# An antibody Fv against a Micrococcus LytR/CpsA/Psr domain

The starting design was an antibody Fv with no reliable resting place on its target, a LytR/CpsA/Psr regulator C-terminal domain-containing protein from Micrococcus. All structures and outcomes here were computed, and none was tested by experiment. Residues are numbered sequentially along each chain, without an antibody numbering scheme.

Target sequence: MRGTHVTVYNATRSQGLAASYAQRLTSAGYTSVDAKNWSGYGIQSSTVLYNGSANKAAAEAVGKELGFPVMQTPNLQVNGVAVVVTG

Starting design: VH: QVQLQQSGPELVRPGVSVKISCKGSGYTFTKYTMHWVKQSHAESLEWIGVIEPALNMANYNQKFKDKATMTVDISSSTAYLELARLTSEDSAIYYCARELDDYRGFDYWGQGTLVTVSS VL: DIVMTQTPKFLLVSAGDKVTITCKASQSVGKLLTWYQQKPGQSPKLLIYYTSKRYAGVPDRFTGSGYGTDFTFTISTVQAEDLAVYFCQQTRQEPYTFGGGTKVEIK

Predicted complex (target, then binder):
Amino acid sequence: MRGTHVTVYNATRSQGLAASYAQRLTSAGYTSVDAKNWSGYGIQSSTVLYNGSANKAAAEAVGKELGFPVMQTPNLQVNGVAVVVTG
Amino acid sequence: QVQLQQSGPELVRPGVSVKISCKGSGYTFTKYTMHWVKQSHAESLEWIGVIEPALNMANYNQKFKDKATMTVDISSSTAYLELARLTSEDSAIYYCARELDDYRGFDYWGQGTLVTVSS
Amino acid sequence: DIVMTQTPKFLLVSAGDKVTITCKASQSVGKLLTWYQQKPGQSPKLLIYYTSKRYAGVPDRFTGSGYGTDFTFTISTVQAEDLAVYFCQQTRQEPYTFGGGTKVEIK
């Protein structure tokens, strides 16, 4: 069902926030989900990131599942979807 | 099986730049962030910064912002550290290190690259 | 920047002794405190993460404890192979910062 790779990035100082969102996605049927710390900047609120039209539908599905807006970025250089969580 | 293999030692004159490589193997390179650490002597470790390979985004310790440039080449699973306008204060061992996840520190380190800036 | 003050700077001990190293943070780091071992000529090796959890393969003579600003690392029965410099590191906020290190020598 949800074969798109999703990486959840923790943009907070709260330990384990990305892992908890990753578990929520796994429970929703996503089969490939990782959690790690956010190393970037410029994201003020929780957001789903994608690059290229081929990933847009998957990003919108993740955004609907989590209640987050979706944003295209050329910086995402792997296939799949990134989720940045701020709270 | 996880290994971070760094390029060999550099002996250079002041004012030049060097570019150190760190090749990751035994894991999916884009699943982990890469960090760089400077060791000036046995008891001095300094964090240079972090780069996110999947986003090609870096964040620097302000102390190193004008000295260091971090990049990645995802296709070769290699991270790079470029050090500009070297002085004797840049002589050190430079390490790449992989961050585990959002709970933990650095679980794998490269073997280190000695940079010696001679006059 | 969060300053990590590590004490002592040097220990000369006998095999079998208990080693205790402390790190004090200039502001709270919660439990995001890591301990590394660096043997002569080697890169650092992760021993303890999240204050007290041993990384895979690390012997149980190595322990850590603490919270907030005060952290302790202990080698319960030091062995000759434990000759190294030990570092604490906070990962609560960037820039990540290290303690000044503790050199442990075995006589």

Each step was compared with the current lead, initially the starting design, and its changes were kept only if it did better.

## The heavy-chain loops

Step 1 paired heavy E52Q with light Y50S, and the modelled interface deteriorated. The changes removed a charge from CDR-H2 and a ring from CDR-L2, but with no dependable pose before or after, contacts could not explain the loss.

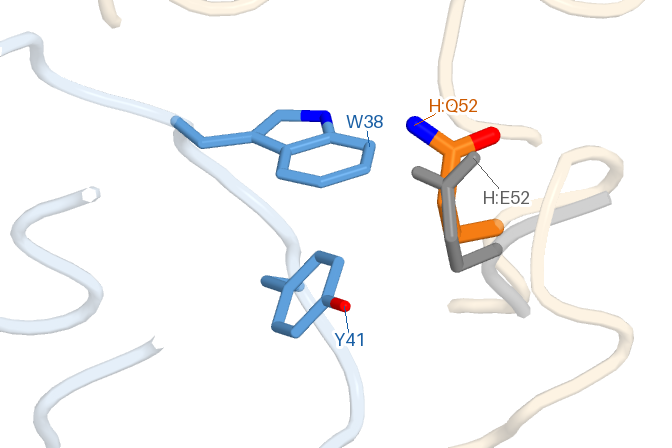
Heavy E52Q near target W38 and Y41, with the old side chain gray, the new one orange and target residues blue. Each close-up shows one of several predicted models, with close polar atoms joined by dashes; some don't hold up in repeat predictions, and the text doesn't count them.

Heavy T33I, in step 2, made no appreciable difference to the prediction. Exchanging a small polar residue in CDR-H1 for a hydrophobic one left the Fv as unsettled as before.

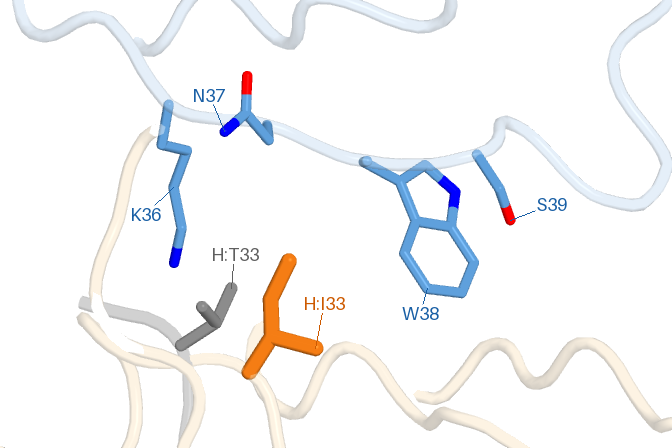
Heavy T33I beside target K36, N37, W38 and S39.

In step 3, heavy D101K was predicted to diminish binding. This charge reversal in CDR-H3 again gave no trustworthy pose from which to read a cause.

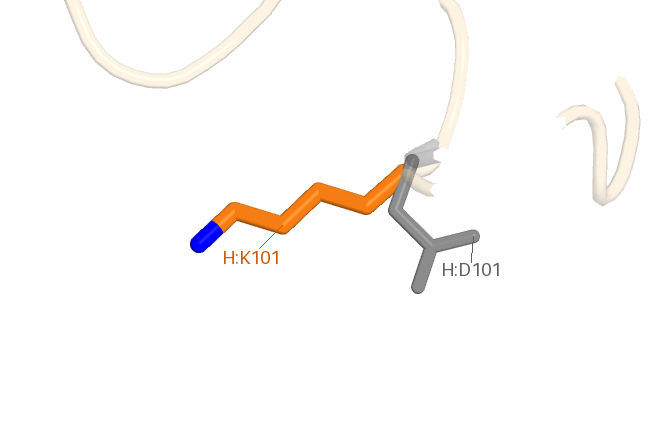
Heavy D101K, with no target residue close enough to be drawn.

Step 4 combined heavy E52D, D101N, D102E and R104W, and the modelled interface improved greatly. The Fv now had a defined pose. Heavy D52 formed a salt bridge with target K36 and a hydrogen bond to target Y9. In CDR-H3, heavy N101 bonded to the backbone of target A35, and heavy W104 to target Q15. Heavy E102 lay against target Q15, bonding to the backbone of target G16 and, through its own backbone, to target Q15 and N37.

Target G16 sits just before a helix, where exposed backbone NH groups often welcome a carboxylate. No single change could take the credit, however, and all four entered the current lead.

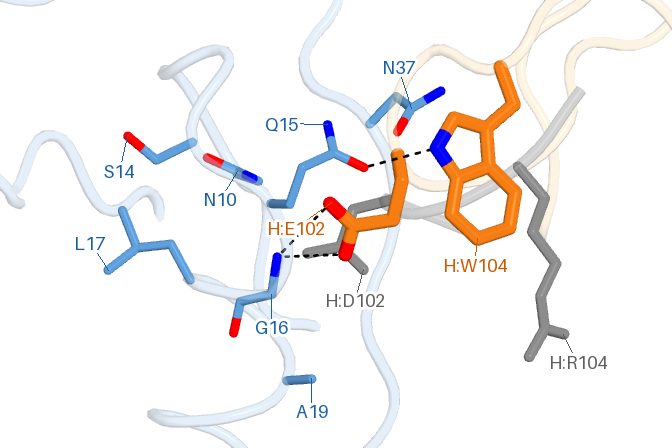
Heavy D102E and R104W among target N10, Q15, G16, A19 and N37.

## CDR-H3 and its neighbours

Heavy Y103K and light Y50F came together in step 5 and were predicted to destabilize the complex severely. Heavy Y103 had packed against target R13 and N37, with hydrogen bonds to R13 and the backbone of target N10 and W38. Lysine kept the N37 packing and bonded to the backbone of target T12, but lost the rest. Light F50 still rested on target Q15, as the tyrosine had. I suspect the loss of a ring and the arrival of a positive charge near target R13, though the pairing left this unproven.

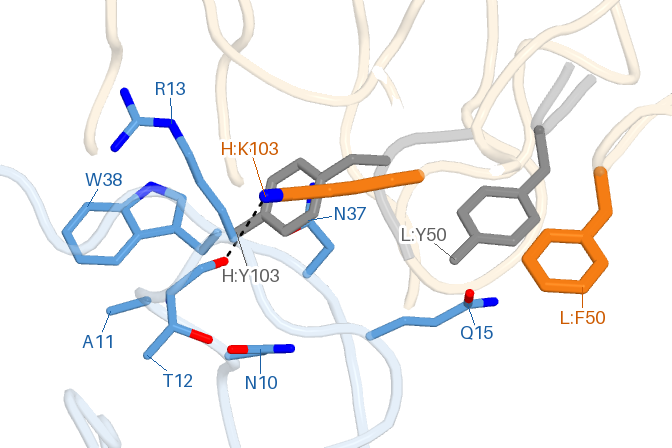
Heavy Y103K and light Y50F around target N10, T12, R13, Q15 and N37.

With heavy E99L in step 6, the modelled interface deteriorated sharply. The glutamate had hydrogen-bonded to target N37, which a leucine side chain cannot do, and the pose became uncertain. That amide apparently needed a polar partner here.

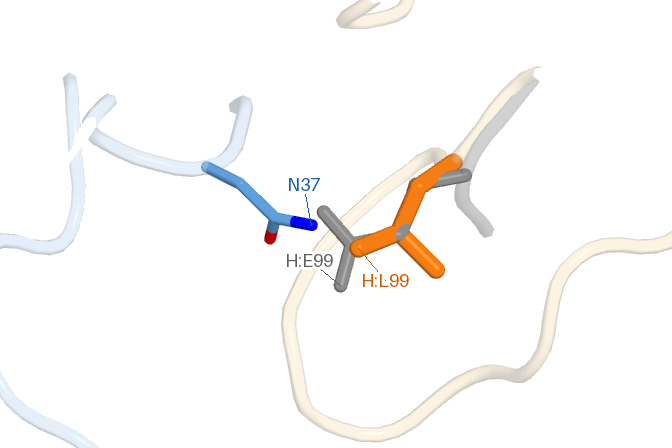
Heavy E99L next to target N37.

Step 7 introduced heavy K31E, Y32E, Y103D and W104F, which were predicted to diminish binding greatly. No reliable pose survived. Heavy K31 had formed a salt bridge with target D34, so glutamate would have set like charges together. Heavy Y103 gave up its ring and heavy W104 its hydrogen bond to target Q15, whereas heavy Y32 had only grazed target K36. The damage could not be apportioned among them.

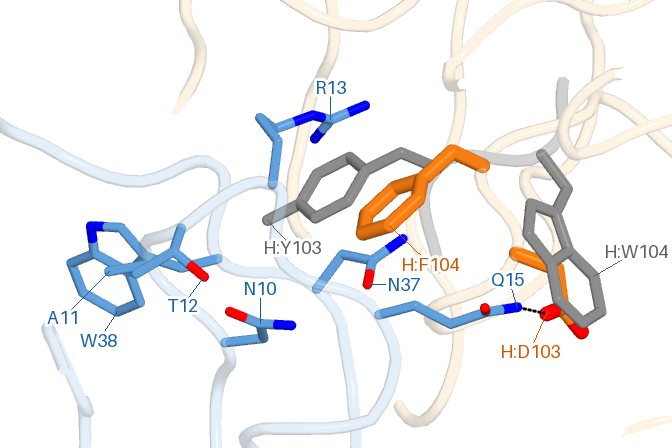
Heavy W104F and Y103D near target N10, R13, Q15, N37 and W38.

## CDR-H2

In step 8, heavy D52E, L55I, M57I and E102D were predicted to destabilize the complex markedly. Each looked conservative, yet the pose was lost. Heavy L55 had packed against target Y9, W38 and L76, and heavy M57 against target W38 and Y41, surfaces that isoleucine's branch near the backbone may have fitted poorly. Both acids also reverted to their starting lengths, perhaps misplacing the carboxylates that had met target K36 and G16.

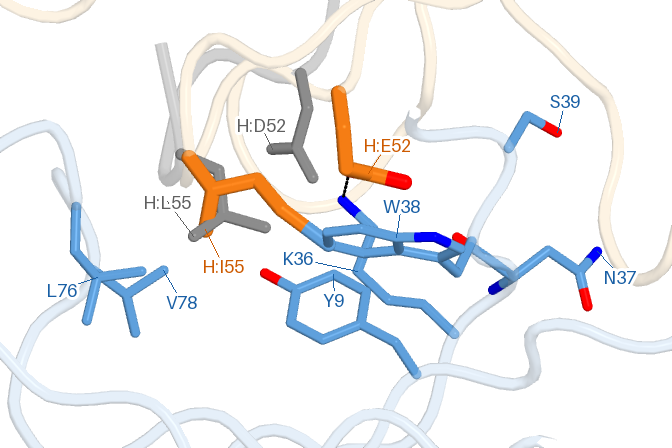
Heavy L55I and D52E beside target Y9, K36, W38 and L76.

Step 9 changed only heavy L55F, which was predicted to boost binding. Phenylalanine kept leucine's contacts with target Y9, W38 and L76 and reached target L49, N75 and A82 as well. The larger ring seemed to fill this mostly hydrophobic pocket better, outweighing a lost hydrogen bond between the heavy P53 backbone and target Q77. It joined the current lead.

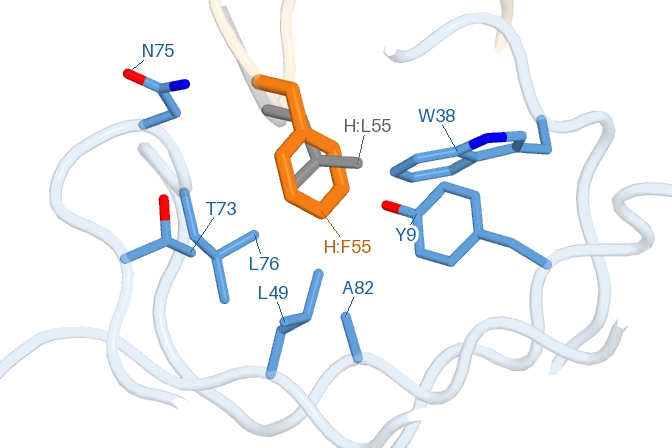
Heavy L55F among target Y9, W38, L49, N75, L76 and A82.

## Where CDR-H3 meets the light chain

Heavy Y103F, in step 10, left the modelled interface about as good as before. The tyrosine's hydrogen bonds to target N10, R13 and W38 disappeared, and the phenylalanine packed against target Q15 instead, while heavy W104 picked up target N10. The hydroxyl thus appeared dispensable, perhaps because the neighbouring rings could rearrange. The current lead kept tyrosine.

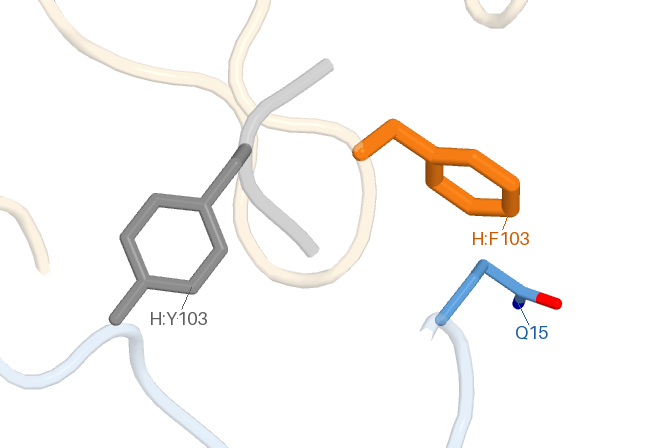
Heavy Y103F beside target Q15.

The modelled interface deteriorated badly in step 11, with light L32R. Leucine in CDR-L1 had packed against target R13. Arginine bonded to that residue's backbone instead, but probably paid for bringing two positive charges together. Hydrogen bonds from heavy N59, L100 and E102 to target S39, N37 and Q15, respectively, were also lost.

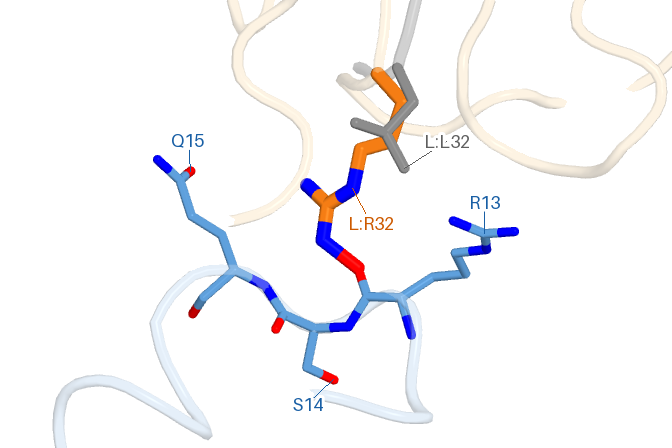
Light L32R facing target R13, S14 and Q15.

## CDR-H1 and the surrounding loops

Step 12 paired heavy Y32D with T33N, and predicted binding was essentially unchanged. Heavy position 32 remained at the fringe of target K36. Heavy T33 had only brushed target K36, N37 and S39, whereas asparagine hydrogen-bonded to K36, S39 and the N37 backbone. Losing backbone bonds from heavy L100 and E102 to target N37 and Q15 may have offset that gain. Neither change was kept.

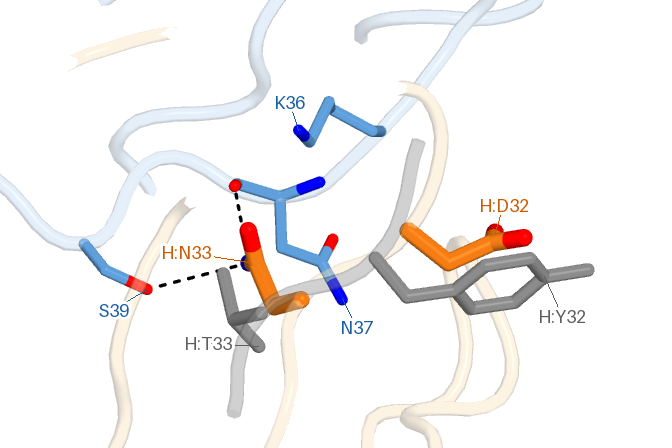
Heavy T33N and Y32D near target K36, N37 and S39.

Heavy D52N, in step 13, was predicted to destabilize the complex drastically. Asparagine is nearly the same shape as aspartate but cannot form the salt bridge to target K36, and the Fv no longer settled. This pointed to the charge as essential. Glutamate had appeared here only in designs without a firm pose, hinting that length mattered too.

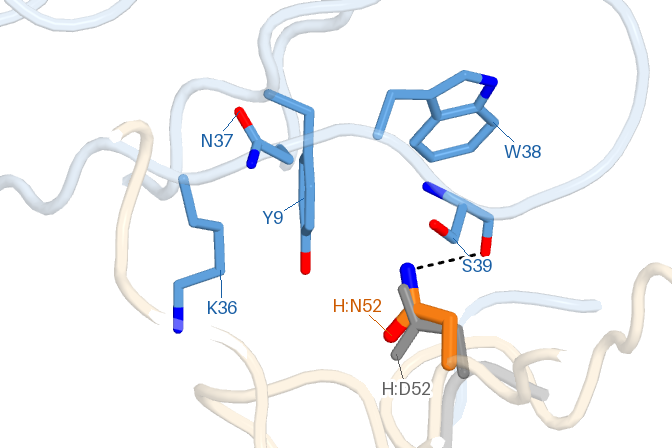
Heavy D52N beside target Y9, K36 and W38.

In step 14, heavy T33N with light L33I was predicted to stabilize the complex. The asparagine again turned glancing contacts into hydrogen bonds, to target S39 and the N37 backbone. Heavy E99 and N101 added contacts with target N37, although heavy E102 let go of target Q15. Light position 33 made no persistent target contact with either side chain, so any effect there was presumably indirect. Since heavy T33N was never tried alone, the gain belonged to the pair, and both entered the current lead.

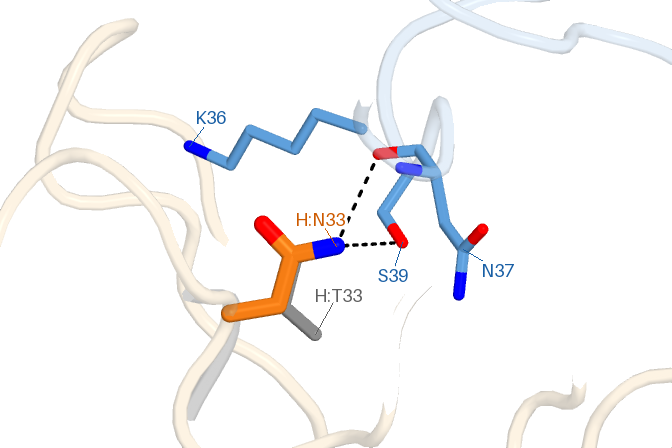
Heavy T33N against target K36, N37 and S39.

Step 15 tried heavy E102K, and the modelled interface deteriorated steeply. Glutamate had bonded to the backbone of target G16 and A19, at the start of the helix, and through its own backbone to target N37. With lysine, the pose became unreliable. A helix's partially positive amino end would be expected to favor an acid and repel a base.

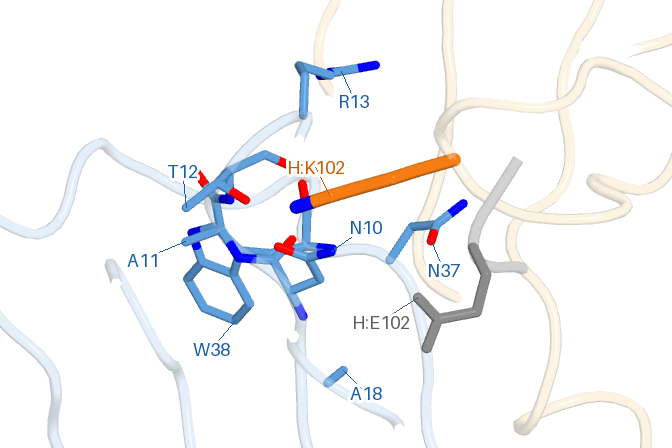
Heavy E102K near target N10, R13, A18 and N37.

## The whole interface

The best design came from step 14 and carried heavy T33N, E52D, L55F, D101N, D102E and R104W, plus light L33I. Its modelled interface was confidently placed and greatly improved over the start.

Final design: VH: QVQLQQSGPELVRPGVSVKISCKGSGYTFTKYNMHWVKQSHAESLEWIGVIDPAFNMANYNQKFKDKATMTVDISSSTAYLELARLTSEDSAIYYCARELNEYWGFDYWGQGTLVTVSS VL: DIVMTQTPKFLLVSAGDKVTITCKASQSVGKLITWYQQKPGQSPKLLIYYTSKRYAGVPDRFTGSGYGTDFTFTISTVQAEDLAVYFCQQTRQEPYTFGGGTKVEIK

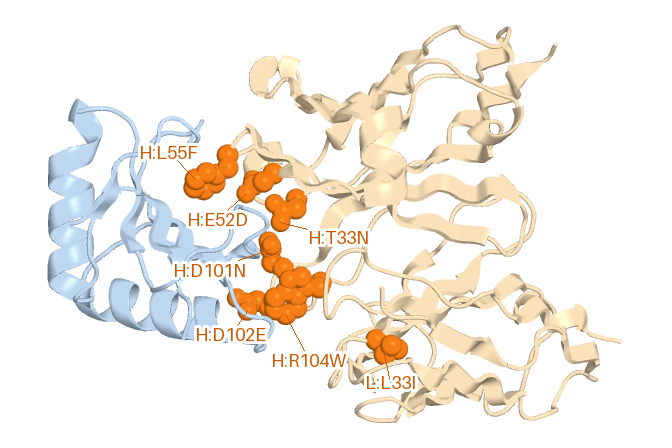
The final complex, with the target pale blue, the binder pale orange and side chains that differ from the start as orange spheres.

The predictions favored three acids in the heavy chain: D52 against target K36, E99 bonding to target N37, and E102 at the helix start by target G16 and A19. They also favored a large hydrophobic ring at heavy 55, in the pocket lined by target Y9, W38, L49 and L76.

With less direct evidence, they supported asparagines at heavy 33 and 101 along the target N37 backbone, and heavy K31 opposite target D34. Aromatics at heavy 103 and 104 suited the surface around target N10, R13 and Q15, as did an uncharged packing residue at light 32.

What the predictions disfavored was neutralizing heavy D52, making heavy 99 hydrophobic, or placing a positive charge at heavy 102 or light 32. Even conservative swaps, when made together at heavy 52, 55, 57 and 102, were enough to lose the modelled pose.